Target, a NifZ family protein from Desulfovibrio sp. X2: MRFRENDTVRLTDAITARPSFGELDEVHLRRGQLGAVIDTLGDCGAYEVEFILQKPVFGTDGSLIDVGKFCVVTLKEHQIEPDYGSALGDESD

Starting nanobody (both chains numbered sequentially, without antibody numbering): QVQLVESGGGLVRPGGSLRLSCAASGSIRYPLELGWYRQAPGKQRELVARIIGVVFTNYADSVKGRFTISRDNAKNAVYLQMNSLKPEDTAVYYCNAVPFERGAPDYWGQGTQVTVSS

Modelled complex:
């Protein structure tokens, strides 16, 4: 598999997809949208990729005000590419 | 059902290091949030570290820069690397998992004791 768990990737093209789980019926993701690989599906040559639809919100004291919104989408290798210049995560209290 | 099992606790001298592990078994596929909490005698349980999704981490001020949370999604596991341990870090450490499905209850482990003493 070209990509591994925790790799940051970009979508090569816009997609509309049904997430692998959760309550969302359909998500629209843009070309270049950043995601993170959470699992590899070697039998299918595919990846589970997490996208952030709404970032978590933290208070000034570091408390979590809003967990945000995430989705996980199954993508083939040709639908993602390496992201050489960005990080998705942050550190907050 | 889902079980969380902590390991890696123990007795360590001040300035030492420990690595806590927590593995989830059962039907949980991908927790949205994984975390470590601790409780010292006579105190309320407090957040130590959490990770939301793959990338968002959040630490208590008292451990920031010394502790690192990480997750291994293939194993449904979460880790806490604890460096530069202080006597004030002595507590029972609990693993917590928040399901990706909204409205489902959290899961908690039984706890593992960490004691930092000379």
């Amino acid at each position: 598999m070209r990509f591994r768990e925790n790799d940051t990737v970009r979508l090569t093209d816009a997609i509309t997809a049904r997430p692998s789980f959760g309550e969302l019926d359909e998500v629209h993701l843009r070309r270049g949208q950043l995601g993170a690989v959470i699992d590899t599906l070697g039998d299918c040559g595919a990846y589970e990729v997490e996208f952030i639809l709404q970032k978590p919100v933290f208070g000034t004291d570091g408390s979590l005000i809003d967990v945000g919104k995430f989705c996980v989408v199954t993508l083939k290798e040709h639908q993602i590419e390496p992201d050489y210049g960005s990080a998705l995560g942050d550190e907050s209290d | 059902q889902v079980q969380l099992v902590e390991s890696g606790g123990g007795l360590v001298r001040p300035g030492g290091s420990l690595r806590l592990s927590c593995a989830a078994s059962g039907s949980i596929r991908y927790p949205l949030e994984l975390g470590w909490y601790r409780q010292a005698p006579g105190k309320q349980r407090e957040l130590v570290a959490r990770i939301i999704g793959v990338v968002f981490t959040n630490y208590a001020d008292s451990v920031k820069g010394r502790f690192t949370i990480s997750r291994d999604n293939a194993k449904n596991a979460v880790y806490l690397q604890m460096n530069s341990l202080k006597p004030e870090d002595t507590a029972v450490y609990y693993c917590n998992a928040v399901p990706f499905e909204r409205g489902a209850p959290d899961y908690w482990g039984q706890g593992t004791q960490v004691t930092v003493s000379s």

All structures and binding outcomes here were predicted by computation, and none was measured.

## Variant 1

The Pro31Met/Phe100Tyr/Pro105Gln variant was predicted to bind better than the starting nanobody and became the parent sequence. In CDR3, Tyr100 kept the old ring's packing against target Phe21, Phe70 and Val72 and added a hydrogen bond to target Glu50, which binder Tyr30 released. Binder Arg29 left the target's Phe21 for its Glu5 and Ile38. Positions 31 and 105 made no steady contact, so the new hydroxyl was a plausible cause, though not an isolated one.

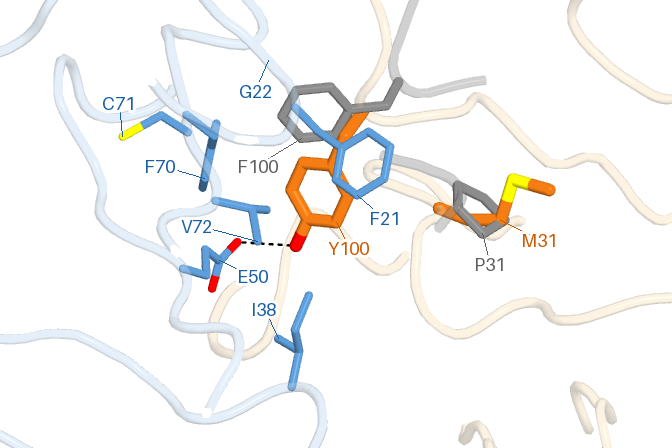
Phe100Tyr and Pro31Met with target Phe21, Glu50, Phe70 and Val72, with old side chains gray, new ones orange and target residues blue. These views use one predicted model apiece and draw its polar contacts as dashes; the text follows the consensus of the predictions, so the two can differ.

## Variant 2

Given Arg50Thr, the nanobody was expected to bind better, and the replacement was kept. This CDR2 position traded contact with target Leu64 for Phe58, and the Asp61 residues of the two chains formed a backbone hydrogen bond. A shorter side chain may have let this target loop settle closer.

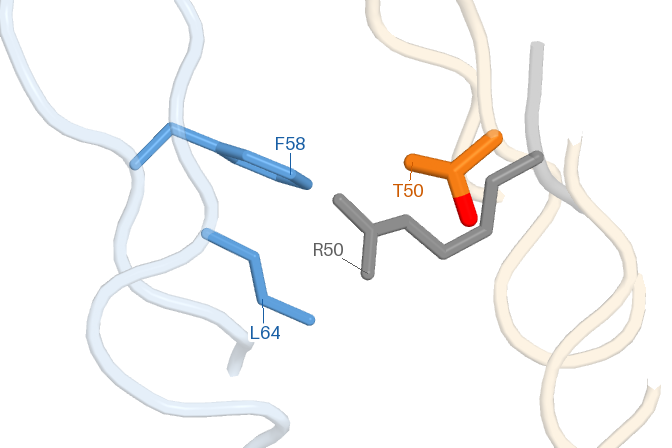
Arg50Thr with target Phe58 and Leu64.

## Variant 3

Arg29Lys/Thr50Arg/Glu101Gln looked like a step backward in the predictions and was dropped. In CDR1, Lys29 kept salt bridges to target Glu5 and Asp39 but lost target Ile38, while Gln101 in CDR3 gained a hydrogen bond to the target's Gly22 backbone. Arg50 returned to target Leu64 and the bond between the Asp61 backbones vanished, so undoing the previous gain was a likely contributor.

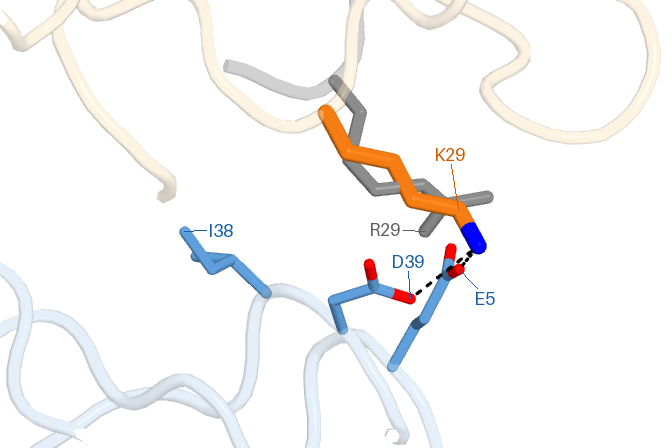
Arg29Lys with target Glu5, Ile38 and Asp39.

## Variant 4

Relative to the parent sequence, Phe56Tyr had about the same predicted affinity and was not adopted. Phe56 in CDR2 had lain against target Ile52, Lys55, Pro56 and Phe70, whereas tyrosine held only Pro56. The contacts did not explain why this loss was tolerated.

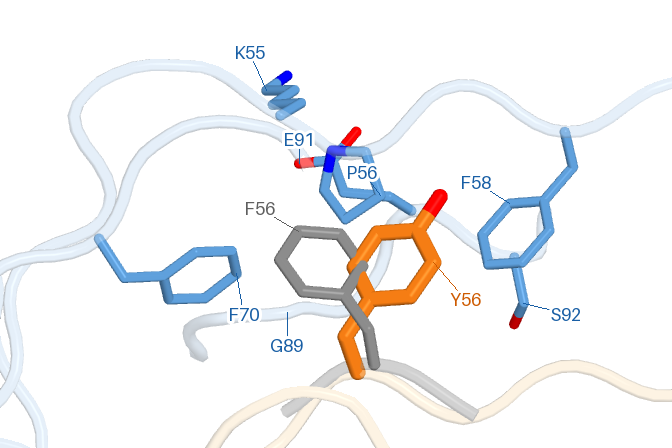
Phe56Tyr with target residues including Lys55, Pro56 and Phe70.

## Variant 5

With Val55Trp, computed affinity slipped, and the parent sequence stayed. The CDR2 valine had only grazed target Ile52. Tryptophan spread over target Leu34, Gly35, Ala36, Glu50, Ile52 and Phe70 and hydrogen-bonded to Glu50, but binder Val54 shifted from the target's Asn6 and Ala36 to its Ile38. The rigid ring apparently won its contacts at its neighbor's expense.

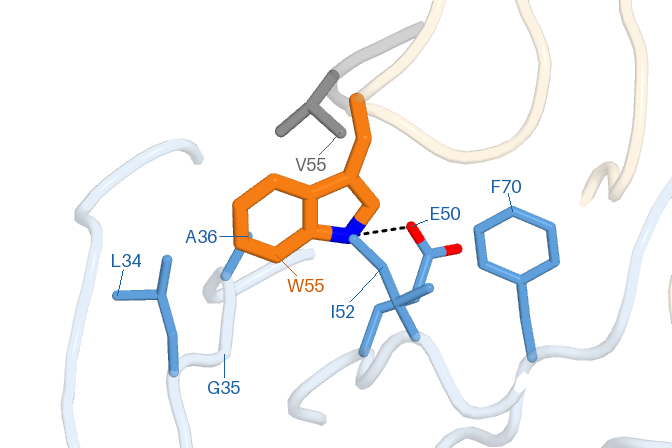
Val55Trp with target Leu34, Gly35, Ala36, Glu50, Ile52 and Phe70.

## Variant 6

The Val54Ile variant was compared with the parent sequence, predicted to bind worse and discarded. Isoleucine kept this CDR2 position's backbone hydrogen bond to target Glu50 but exchanged target Asn6 for Ile38, and binder Tyr100 stopped packing against Glu50. Even one extra carbon seemed to crowd the site.

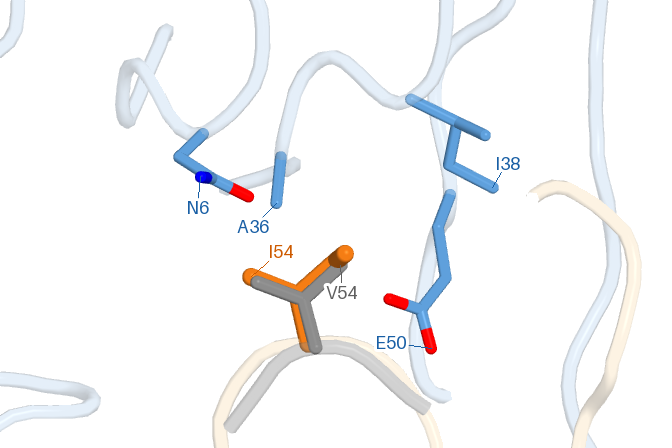
Val54Ile with target Asn6, Ala36, Ile38 and Glu50.

## Variant 7

Given Tyr30Pro/Leu32Thr/Phe56Ile, the nanobody was expected to bind far worse, and none was retained. Tyr30 in CDR1 had touched target Phe21, Ile38 and Glu48 and hydrogen-bonded to Asp39, while Leu32 and Phe56 had both met target Phe70. The variant could not be placed reliably on the target. Removing so much hydrophobic surface probably mattered, but the blame could not be divided.

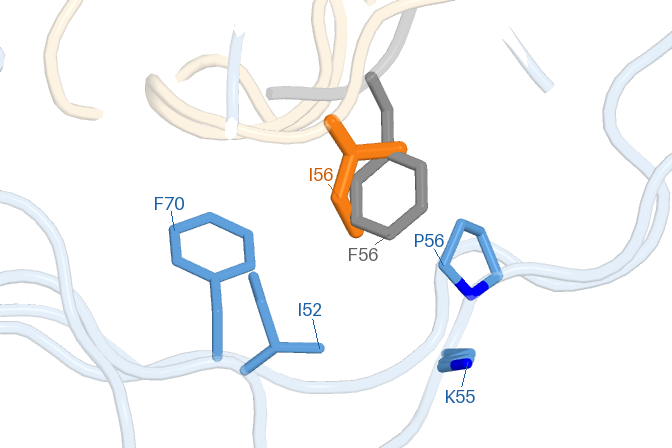
Phe56Ile with target Ile52, Lys55, Pro56 and Phe70.

## Variant 8

Val55Arg looked like an improvement in the modelling and entered the parent sequence. Arginine merely brushed target Leu34, Gly35, Ala36 and Ile52, and binder Val54 lost target Asn6, so the contacts offered little explanation. A flexible polar side chain may have suited this edge better than valine or tryptophan.

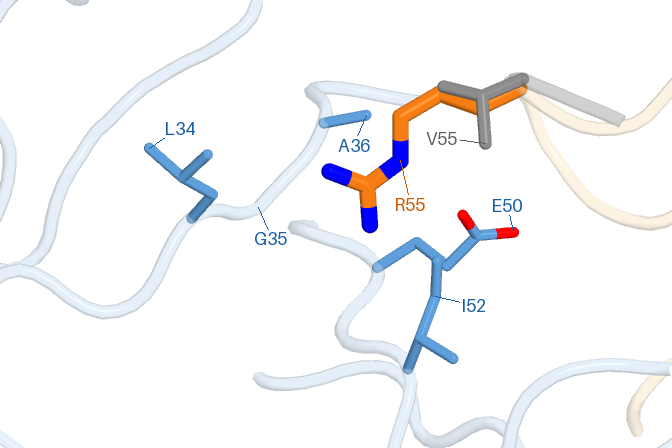
Val55Arg with target Leu34, Gly35, Ala36, Glu50 and Ile52.

## Variant 9

Relative to the parent sequence, Val54Tyr/Arg55Tyr/Asn58Ala had far weaker predicted binding and was rejected. Tyr54 added target Asn6 and Ile38, and Tyr55 hydrogen-bonded to the target's backbone at Gly35 and Ala36. Ala58, also in CDR2, kept target Phe58 but lost asparagine's bond to the Gly62 backbone. The result fitted the earlier penalties for enlarging binder position 54 or putting a ring at 55, without isolating either.

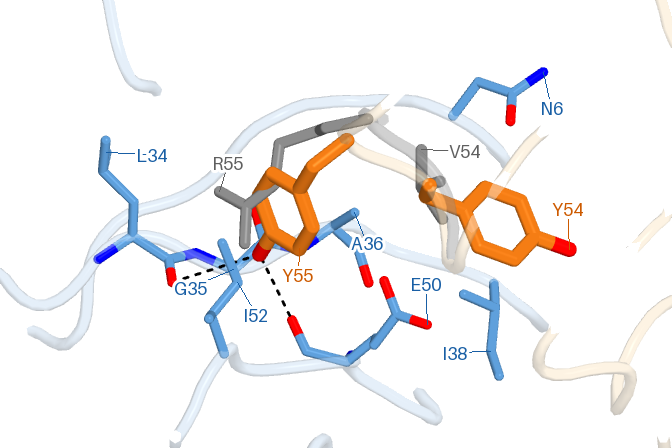
Arg55Tyr and Val54Tyr with target Asn6, Gly35, Ala36, Ile38 and Glu50.

## Variant 10

With Thr50Asp, predicted affinity was preserved, and threonine stayed. Aspartate only skimmed target Phe58 and Leu64, while binder Arg102 gained a salt bridge to target Asp25. That bridge may have offset the looser packing, or avoiding arginine at position 50 may have mattered more than filling the space.

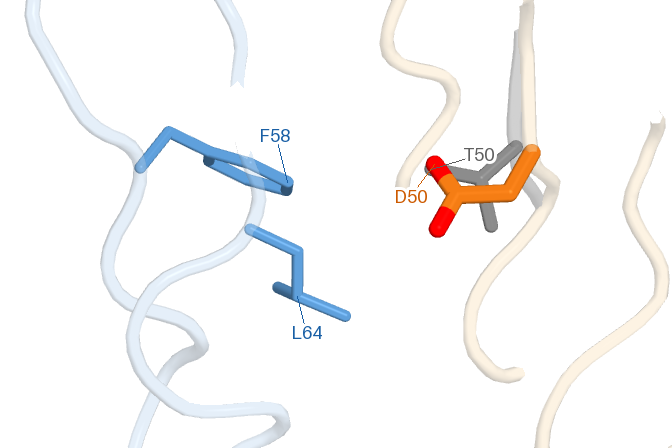
Thr50Asp with target Phe58 and Leu64.

## Variant 11

The Tyr30Trp variant was predicted to bind far worse than the parent sequence and was set aside. Tryptophan touched the same target residues, Phe21, Ile38, Asp39 and Glu48, but lost the hydrogen bond to Asp39. The site appeared to need tyrosine's hydroxyl, its slimmer ring, or both.

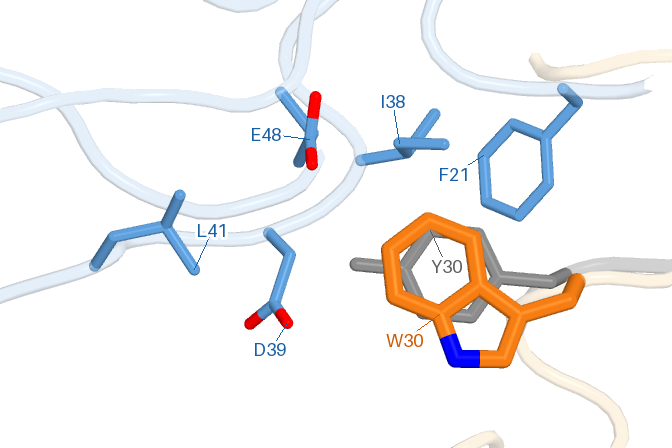
Tyr30Trp with target Phe21, Ile38, Asp39, Leu41 and Glu48.

## Variant 12

Given Glu33Leu, the nanobody was expected to bind about as before, so glutamate remained. This CDR1 residue had rested on target Val67, and leucine made only glancing contact with Val67 and Leu64, apparently too little to profit from its hydrophobicity. The bond between the Asp61 backbones also disappeared, suggesting it was not essential.

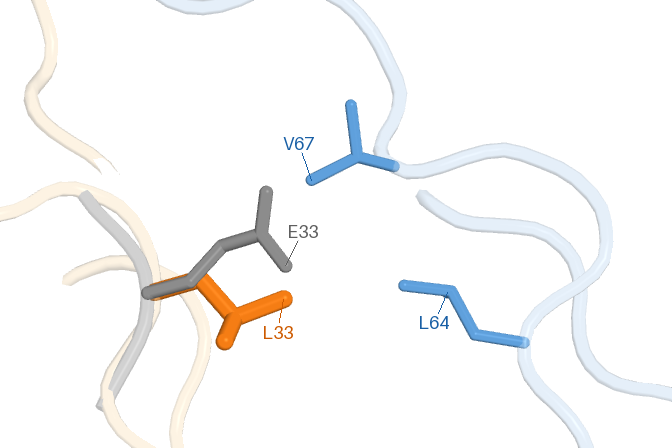
Glu33Leu with target Leu64 and Val67.

## Variant 13

Arg29Lys/Thr50Ile/Arg55Glu looked like a gain in the predictions and became the parent sequence. Lys29 kept the salt bridge to target Asp39 but gave up Glu5 and Ile38, and binder Asn58 lost its bond to target Gly62. Ile50 presented a more hydrophobic surface to target Phe58, and Glu55 packed against target Ile52. Either could have helped, but neither was tested alone.

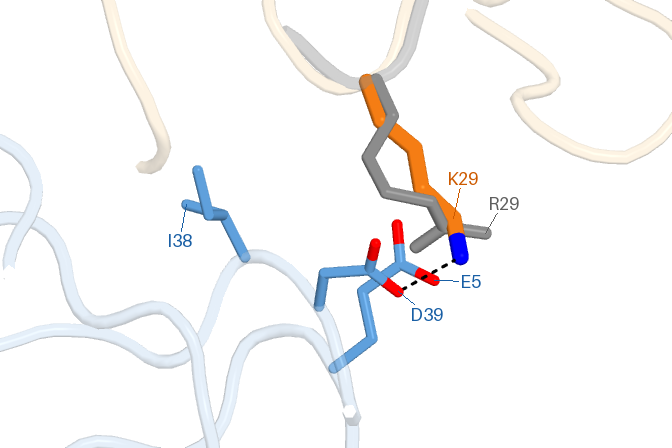
Arg29Lys with target Glu5, Ile38 and Asp39.

## Variant 14

Relative to the parent sequence, Lys29Arg/Ile50Arg/Ile52Val was predicted to bind far worse and was not kept. Arg29 regained target Glu5 and Ile38, and Arg50 reached target Leu64 and Gly62, again with loss of the Asp61 pairing. In CDR2, Ile52 had nestled among target Pro56, Phe58, Leu64, Val67 and Phe70, but valine touched only the two phenylalanines. An underfilled hydrophobic patch and the return of Arg50 were both plausible causes.

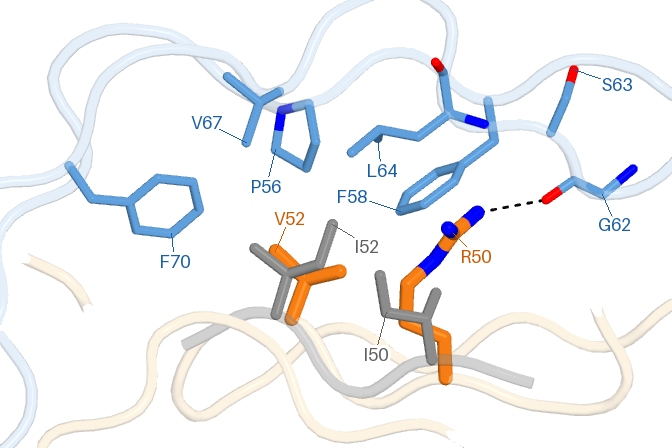
Ile52Val and Ile50Arg with target Pro56, Phe58, Gly62, Leu64, Val67 and Phe70.

## Variant 15

With Tyr100Val, computed affinity fell sharply, and tyrosine was retained. The ring had spanned target Phe21, Ile38, Glu50 and Val72, hydrogen-bonding to Glu50. Valine scarcely reached target Phe21 and Gly22, so the drop probably reflected losing both the packing and the bond.

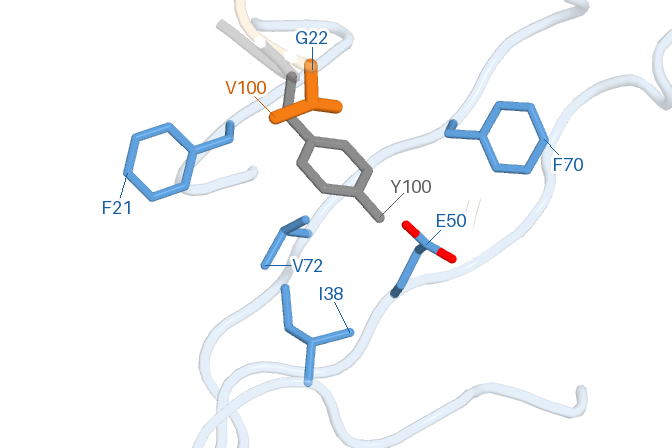
Tyr100Val with target Phe21, Gly22, Ile38, Glu50, Phe70 and Val72.

## Variant 16

The Lys29Tyr/Leu32Ala/Tyr100Phe variant was predicted to bind far worse, leaving the parent sequence unchanged. No dependable binding arrangement emerged. The replacements removed the charge paired with target Asp39, the leucine on target Phe70 and the hydroxyl bonded to target Glu50. Phe100 had been compatible with the starting interface, so the losses may have compounded one another.

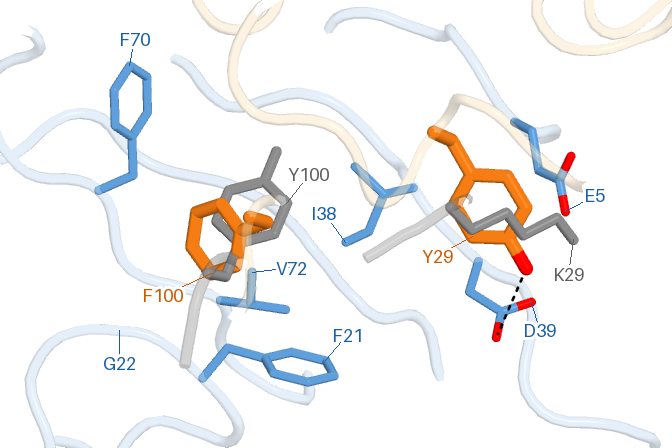
Tyr100Phe and Lys29Tyr with target residues including Glu5, Phe21, Asp39, Phe70 and Val72.

## Variant 17

Given Gly53Thr, the nanobody was expected to bind far worse, and glycine stayed. This CDR2 glycine had lightly touched target Glu50 and Phe70. Threonine pressed against both, and Glu50 lost its hydrogen bonds to the binder's Val54 backbone and Tyr100. There seemed to be no room for the added side chain.

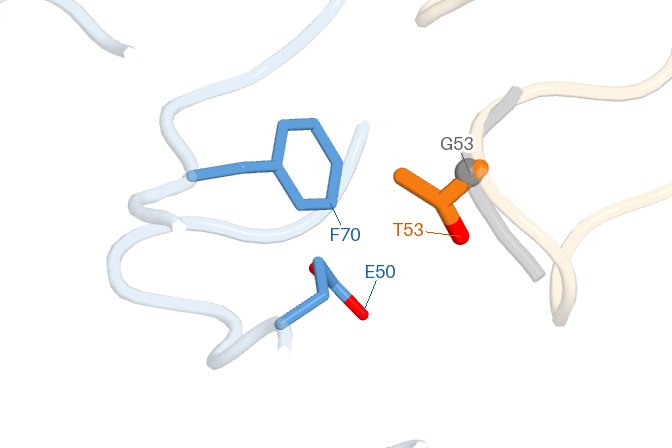
Gly53Thr with target Glu50 and Phe70.

## Final design

The best design was variant 13, which carried Arg29Lys/Pro31Met/Arg50Ile/Val55Glu/Phe100Tyr/Pro105Gln relative to the start. It had a confidently modelled interface and was predicted to bind far better than the starting nanobody.

Final sequence: QVQLVESGGGLVRPGGSLRLSCAASGSIKYMLELGWYRQAPGKQRELVAIIIGVEFTNYADSVKGRFTISRDNAKNAVYLQMNSLKPEDTAVYYCNAVPYERGAQDYWGQGTQVTVSS

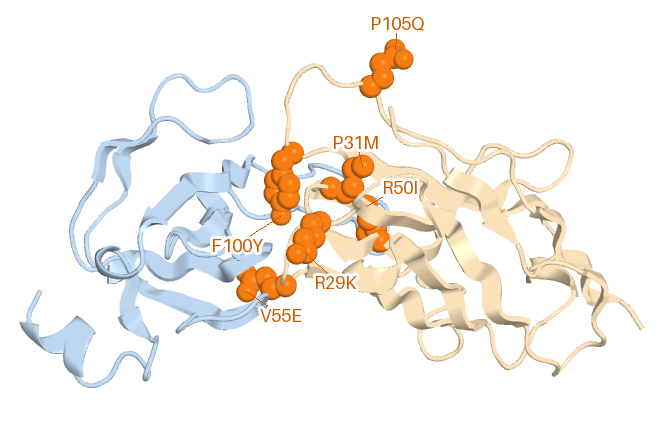
The whole final complex, with the target pale blue, the binder pale orange and side chains differing from the start as orange spheres.

## What the target favored

The predictions favored two binder tyrosines that combined packing on target Phe21 and Ile38 with hydrogen bonds to acidic residues: Tyr30 to target Asp39 and Tyr100 to target Glu50. Tryptophan at 30 and valine at 100 each carried a large predicted cost. Glycine at binder position 53 and valine at 54 were also preferred, probably because they let CDR2 sit close against target Glu50 without crowding.

The target's hydrophobic patch around Pro56, Phe58 and Phe70 was covered by binder Leu32, Ile50, Ile52 and Phe56. The predictions supported keeping hydrophobic bulk at 32, 52 and 56, although these were only reduced in combination and tyrosine was tolerated at 56. Position 50 accepted threonine, aspartate or isoleucine, with arginine best avoided. Lysine or arginine at 29 paired with target Asp39, position 33 took glutamate or leucine, and position 55 did best with a flexible side chain of either charge. Aromatic rings at 54 or 55 added contacts, yet appeared only in variants predicted to bind worse.